Side-chain edits at the interface of a nanobody and a DUF4280 domain-containing protein

An isoleucine stood out in the site studied here, set within an unbroken run of leucines and isoleucines in a loop of the target, a DUF4280 domain-containing protein from Eubacteriales. The binder was a nanobody (VHH), and a script edited it one residue at a time, always working from the best design so far, here called the incumbent. Every structure and binding effect described below, however believable, was computed and not measured.

Target sequence: MEKNIRDGAIIYCTLGTCKSKLIIPKEKNARINGEGQAVISDNVVGVNITNFCSCTRSSPPIPCTPLIILKWQLADKKHKIEGELAILDKCILPCLNGGIIKIEKSGQIKE

Starting nanobody: EVQLQESGGGLVQAGGSLRLSCAASGSIESYDVVGWYRQAPGKQREVVAVIASDGNTKYVDSVKGRFTISRDNAKNTVYLQMNSLKPEDTAVYYCNVLNVLDPEKNEWGKGTLVTVSS

Residues are numbered sequentially along each chain, without an antibody numbering scheme. In the starting model, the isoleucine in question, target I69, lay against binder V33 of CDR1 and V50, A52 and K58 of CDR2. V33 also reached target L70, V50 reached target L96, and K58 reached target I68. From the binder's framework, V47 rested on target L67 and L96, and Q44 on target S58. In CDR3, V100 met target P94, which lies in a strand, and L101 met target L74, which lies in a loop.

1. For the V100→E variant, predicted affinity for the target fell sharply relative to the incumbent, at this point the starting nanobody. The valine in CDR3 had rested against the ring of target P94, whereas with glutamate the binder could no longer be placed on the target with confidence. A proline ring offers a carboxylate nothing to pair with, so the cost of stripping water from a charge beside a nonpolar surface was a plausible cause. The edit was discarded.

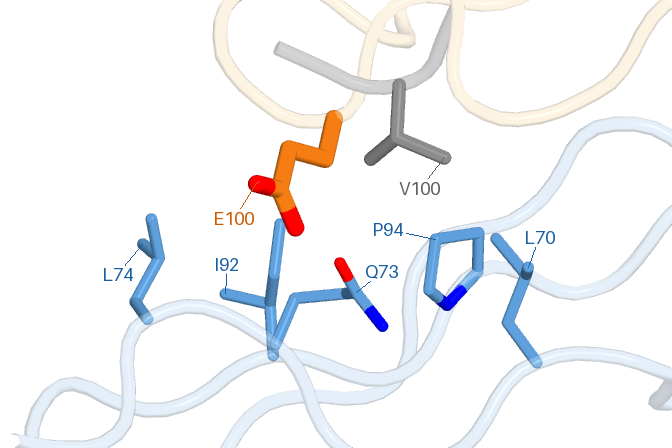
Binder edit V100→E near target L70, Q73, L74, I92 and P94, with the old side chain in gray, the new one in orange and target residues in blue. The close-ups each come from a single predicted structure, whose polar contacts are dashed; some don't hold up in repeat predictions, and the text doesn't count them.

2. Binding was next assessed for D32→T, and the variant was predicted to bind far less strongly than the incumbent. The aspartate, in CDR1, had only grazed target L70, yet threonine left the complex without a reliable modelled arrangement. So light a contact did not explain so large a loss. The aspartate may have helped to shape its own loop, although this was an inference, and it was retained.

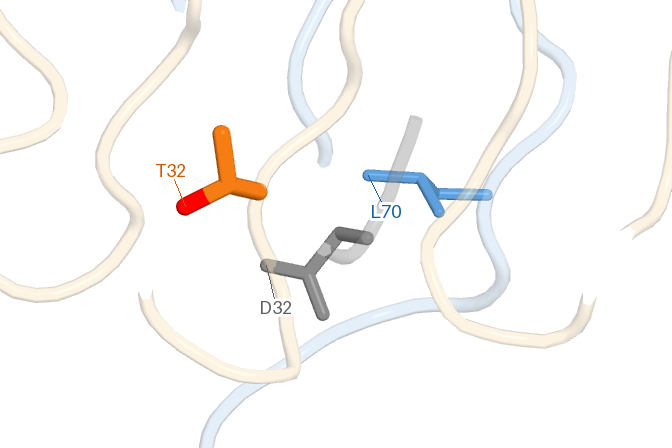
Binder edit D32→T beside target L70.

3. After L101→Y, the binder was expected to bind more loosely. Both the leucine and the tyrosine at this CDR3 position lay against target L74, so the contact itself survived and gave no direct account of the decline. A broad, rigid ring may have fitted the available space less well than a compact aliphatic side chain. Leucine stayed.

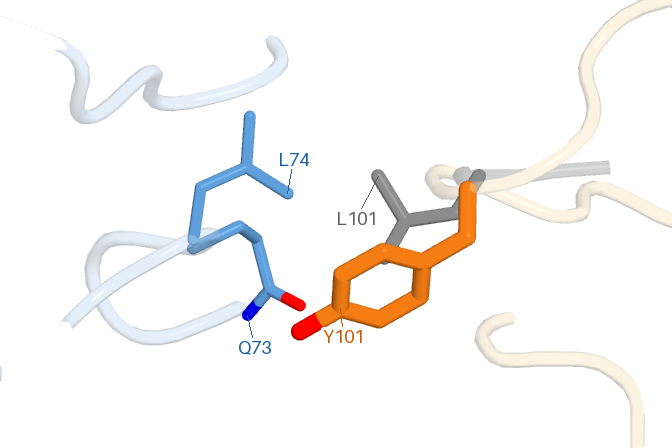
Binder edit L101→Y with target Q73 and L74.

4. The binder was then modified by N56→S, and its computed affinity held roughly steady. In CDR2, asparagine and serine alike made only glancing contact with target I69. Exchanging one small polar group for another at the margin of the interface apparently mattered little, and with no gain to show, the edit was not carried forward.

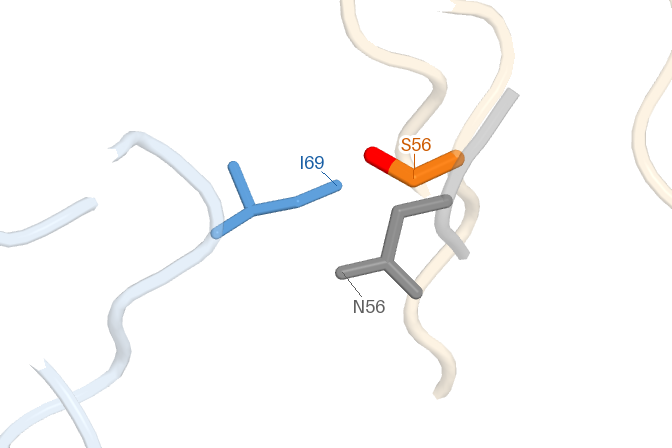
Binder edit N56→S beside target I69.

5. According to the prediction, N56→F made the binder worse at holding the target. Phenylalanine did settle against target I69, which asparagine had merely brushed. At the same time, binder K58 gave up its packing on target I68 and formed a hydrogen bond to that residue's backbone. The ring thus seemed to gain its contact at the price of disturbing a neighbour, a reminder that added contact need not mean a better fit. The incumbent was unchanged.

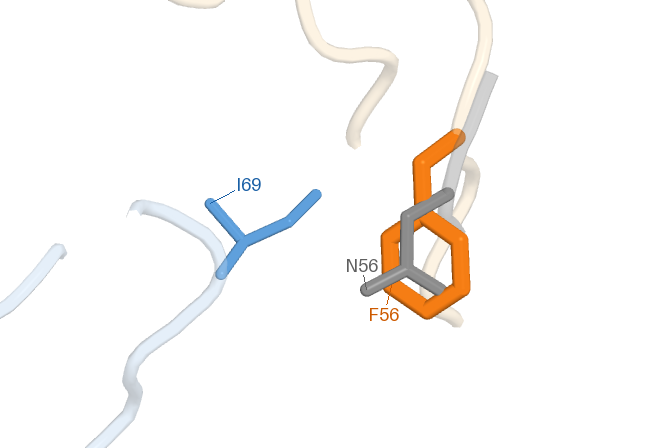
Binder edit N56→F beside target I69.

6. With V100→Y, predicted affinity fell below that of the incumbent. Tyrosine preserved the valine's contact with target P94 and extended to target L70, so no lost contact accounted for the result. The decline was milder than with glutamate. Together, the two designs suggested that this CDR3 position preferred a small nonpolar side chain, and that excess bulk was less damaging than a negative charge. Valine was kept.

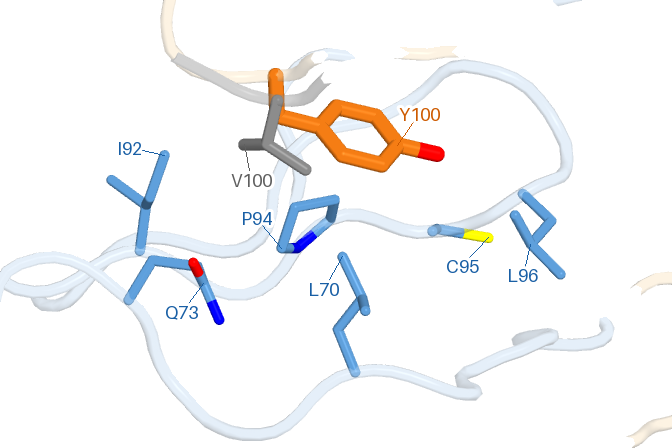
Binder edit V100→Y among target L70, Q73, I92, P94, C95 and L96.

7. The L101→E variant was computed to bind about as strongly as the incumbent. Glutamate lay against target L74 as leucine had, perhaps using its methylene groups for the contact while its charged end remained in water. The same amino acid had been very costly at binder position 100, which implied that these adjacent positions had quite different surroundings. The edit brought no advantage and was set aside.

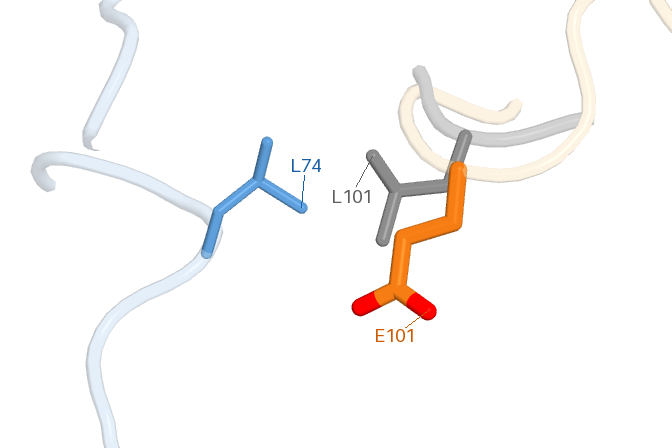
Binder edit L101→E beside target L74.

8. After K58→L, the binder was predicted to bind more tightly. The lysine in CDR2 had lain along target I68 and I69. Leucine kept I69, let go of I68 and picked up target L67 and L96, thereby bridging two stretches of chain that are distant in sequence. A branched hydrocarbon probably suited this cluster of aliphatic side chains better than a long, flexible residue ending in a charge. This design became the incumbent, and L58 was carried forward.

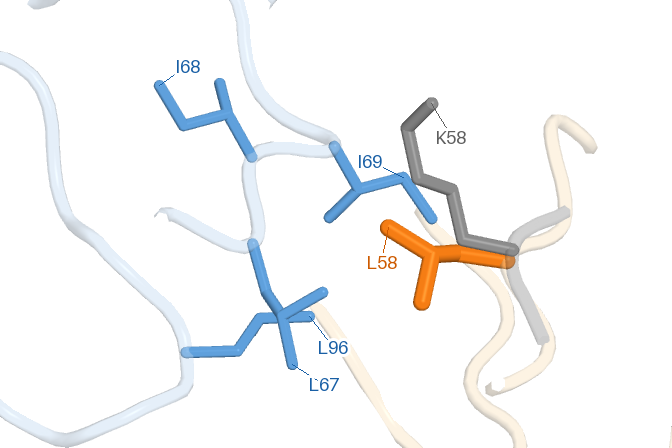
Binder edit K58→L with target L67, I68, I69 and L96.

9. When N56→Y was introduced into the new incumbent, modelled affinity fell. Tyrosine came no closer than asparagine to real packing on target I69, and binder L58 lost its contact with target L96. As with phenylalanine, an aromatic ring at position 56 was accompanied by altered contacts at position 58, which suggested that it unsettled the seating of CDR2. The edit was dropped.

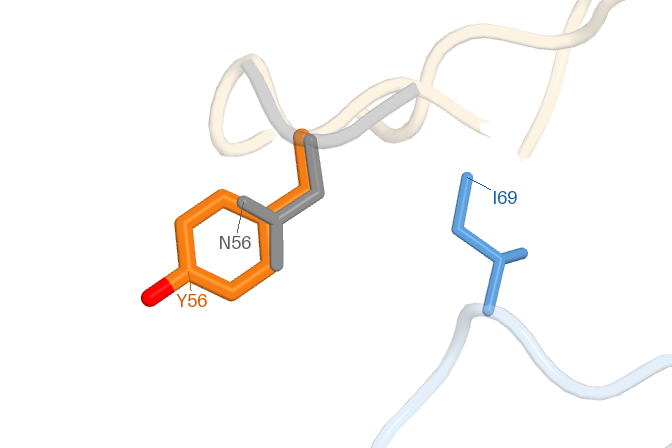
Binder edit N56→Y beside target I69.

10. The prediction for A52→G was a poorer hold on the target. The methyl group of this CDR2 alanine had pressed against target I69, which glycine scarcely reached. Further away, the hydrogen bond that framework residue Y37 made to the backbone of target L96 in the incumbent disappeared, as did the packing of binder L58 on L96. Removing the methyl group probably left a gap, and the greater backbone freedom of glycine may have spread the disturbance. Alanine remained.

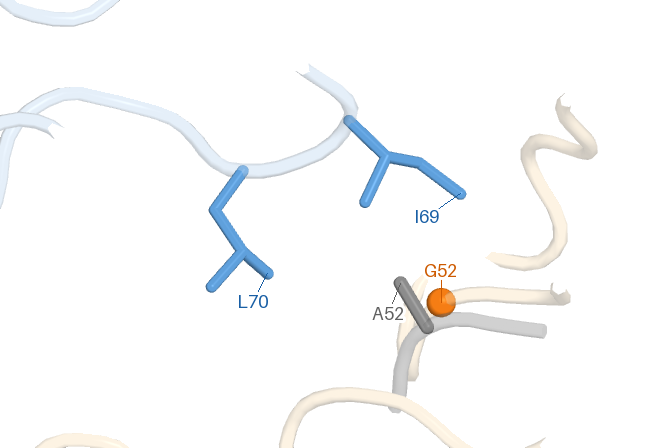
Binder edit A52→G near target I69 and L70.

11. For the V50→T variant, predicted affinity stayed about level with the incumbent's. The valine in CDR2 had contacted target I69 and L96. Threonine, similar in shape but with a hydroxyl in place of one methyl group, retained only L96, while binder L58 gained contact with target I68. The loss and the gain may have offset each other, and the valine's contact with I69 appeared dispensable. The edit was not adopted.

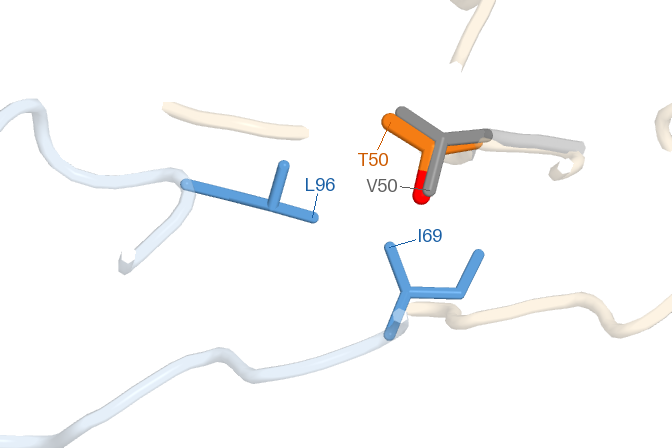
Binder edit V50→T with target I69 and L96.

12. Assessed for binding, the D32→A variant was predicted to attach less strongly than the incumbent. In the incumbent the aspartate rested on target L70, and alanine did likewise, but the surrounding interface shifted. Binder V33 lost target I69, V100 moved from target P94 to Q73, L101 left target L74, and binder P103 came against target I100. Read with the threonine result, these changes supported the inference that D32 helped to position CDR1 and, through it, CDR3. Aspartate was again retained.

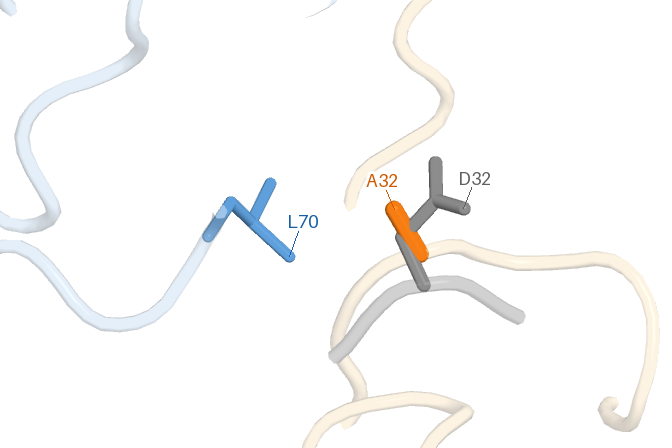
Binder edit D32→A beside target L70.

13. L101→Y was tried again, now alongside L58, and the binder was once more expected to bind more loosely. Tyrosine maintained the leucine's contact with target L74, and binder V100 additionally met target Q73. The contacts again left the loss unexplained, but its recurrence in a second background pointed to the tyrosine itself. The incumbent stood.

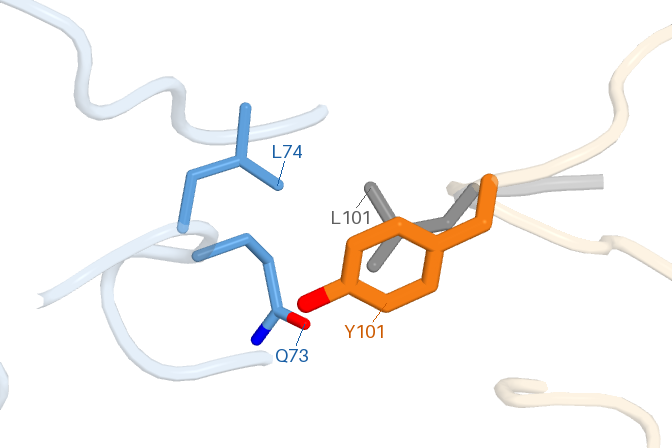
Binder edit L101→Y in the L58 background, with target Q73 and L74.

14. With the binder modified by L101→F, computed affinity fell. Phenylalanine spread over target Q73, L74 and I92, where leucine had met only L74. However, the hydrogen bond from binder Y37 to the backbone of target L96 was lost, along with the packing of binder L58 on L96. The ring may have levered the binder away from L96, and since it carries no hydroxyl, size and shape seemed the likelier problem with tyrosine too. The edit was rejected.

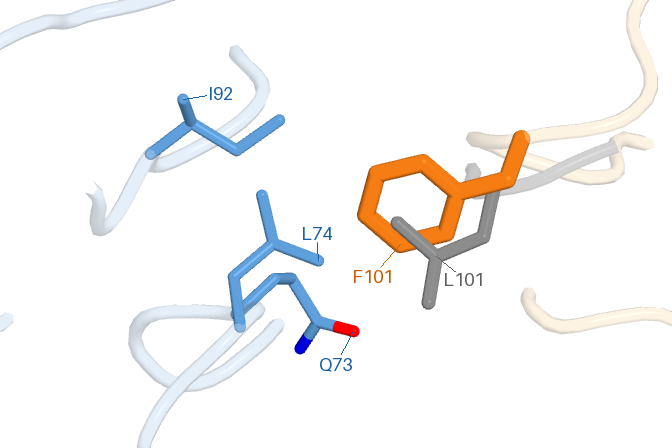
Binder edit L101→F with target Q73, L74 and I92.

15. According to the prediction, N56→M left the binder about as good at holding the target as before. Methionine turned the asparagine's faint contact with target I69 into proper packing, with no accompanying change elsewhere. Its flexible chain was perhaps accommodated where the rigid rings had not been, but extra nonpolar contact from this position yielded no evident benefit. Asparagine was kept.

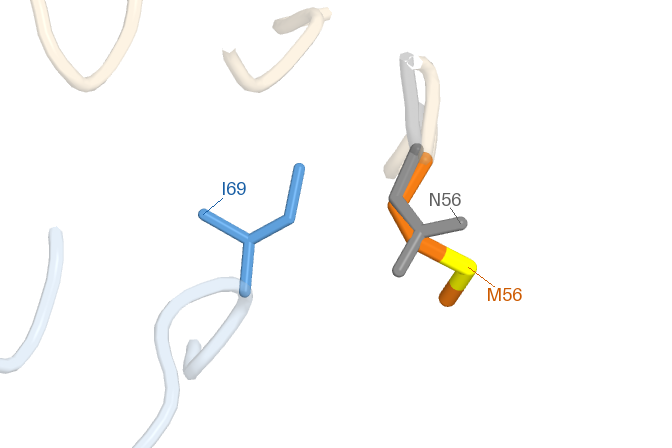
Binder edit N56→M beside target I69.

16. For the L98→V variant, predicted affinity dropped relative to the incumbent. The leucine in CDR3 had just reached target L96, and the shorter valine made no lasting contact with the target. Even this marginal contact may have helped to shield L96 from water, or the leucine may have supported the CDR3 loop. The models did not separate these possibilities, and leucine stayed.

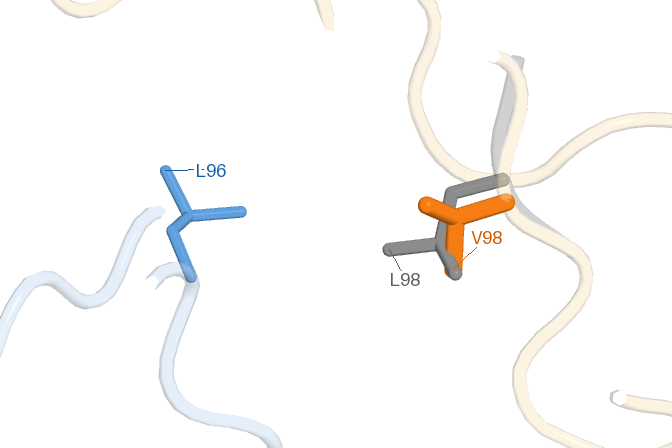
Binder edit L98→V near target L96.

17. The L101→W variant was computed to bind far less strongly than the incumbent. Tryptophan kept the leucine's contact with target L74 and added Q73, but target L96 lost its backbone hydrogen bond with binder Y37 and its packing with both V47 and L58. The largest ring thus gave a more severe form of the pattern seen with phenylalanine. This strengthened the inference that bulk at position 101 could displace the binder from L96, and the edit was discarded.

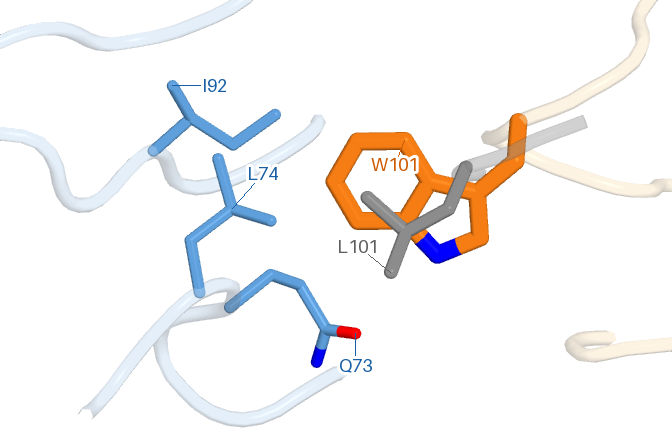
Binder edit L101→W with target Q73, L74 and I92.

18. After V50→A, the binder was predicted to bind more tightly. Alanine only brushed target I69 and L96, both of which valine had packed against, yet contacts appeared elsewhere. The backbone of framework residue R45 formed a hydrogen bond with target R57, binder N56 formed one with the backbone of target I69, and binder L58 reached target I68. A smaller side chain probably let the surfaces settle closer. Threonine, which is about as large as valine, had brought the I68 contact without these hydrogen bonds and without a gain. The edit was kept.

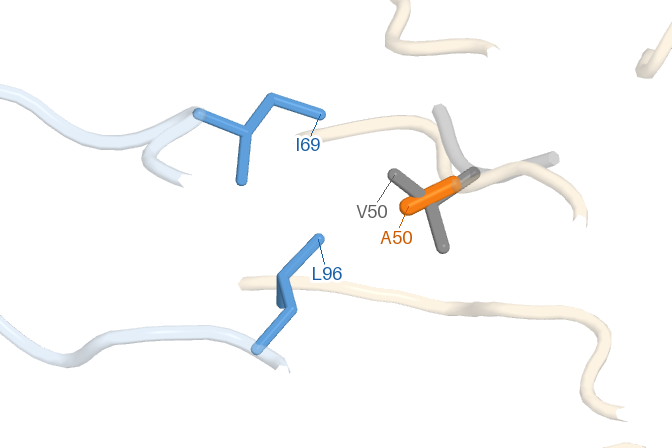
Binder edit V50→A with target I69 and L96.

The best design overall was therefore the nanobody carrying V50→A + K58→L. It was predicted to bind far better than the starting sequence, and its interface was modelled with confidence.

Final nanobody: EVQLQESGGGLVQAGGSLRLSCAASGSIESYDVVGWYRQAPGKQREVVAAIASDGNTLYVDSVKGRFTISRDNAKNTVYLQMNSLKPEDTAVYYCNVLNVLDPEKNEWGKGTLVTVSS

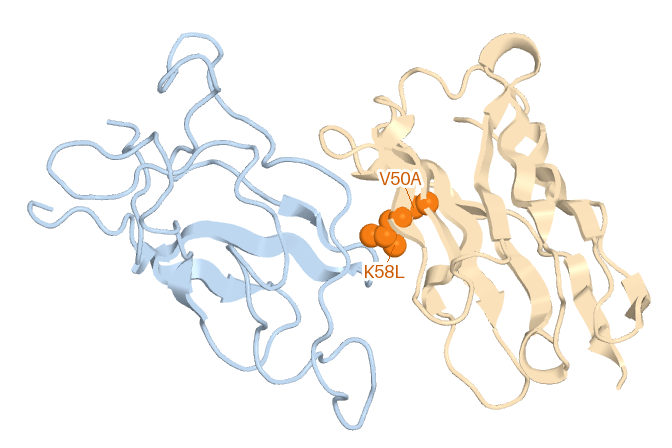
The whole final complex, with the target in pale blue, the binder in pale orange and the side chains that differ from the start as orange spheres.

Taken together, the predictions favored a binder that covered target L67, I68, I69, L70 and L96 with modestly sized nonpolar side chains. Leucine was preferred to lysine at binder position 58, with V33, V47, A52 and V60 completing the cover. Alanine was favored over valine or threonine at position 50, and over glycine at position 52. Hydrogen bonds accompanied this packing, from binder Y37 and N56 to the backbones of target L96 and I69, from binder Q44 to target S58, and from the backbone of binder R45 to target R57, although no edit tested these bonds in isolation.

Around that core, the predictions favored keeping binder D32 beside target L70, L98 near target L96, and a small nonpolar residue at position 100 against target P94. Position 101 accepted leucine or glutamate against target L74, and position 56 accepted asparagine, serine or methionine. The changes they disfavored were glutamate at position 100, threonine or alanine at position 32, shortening of L98, and aromatic rings at positions 56, 100 and 101, even where a ring added contact with the target.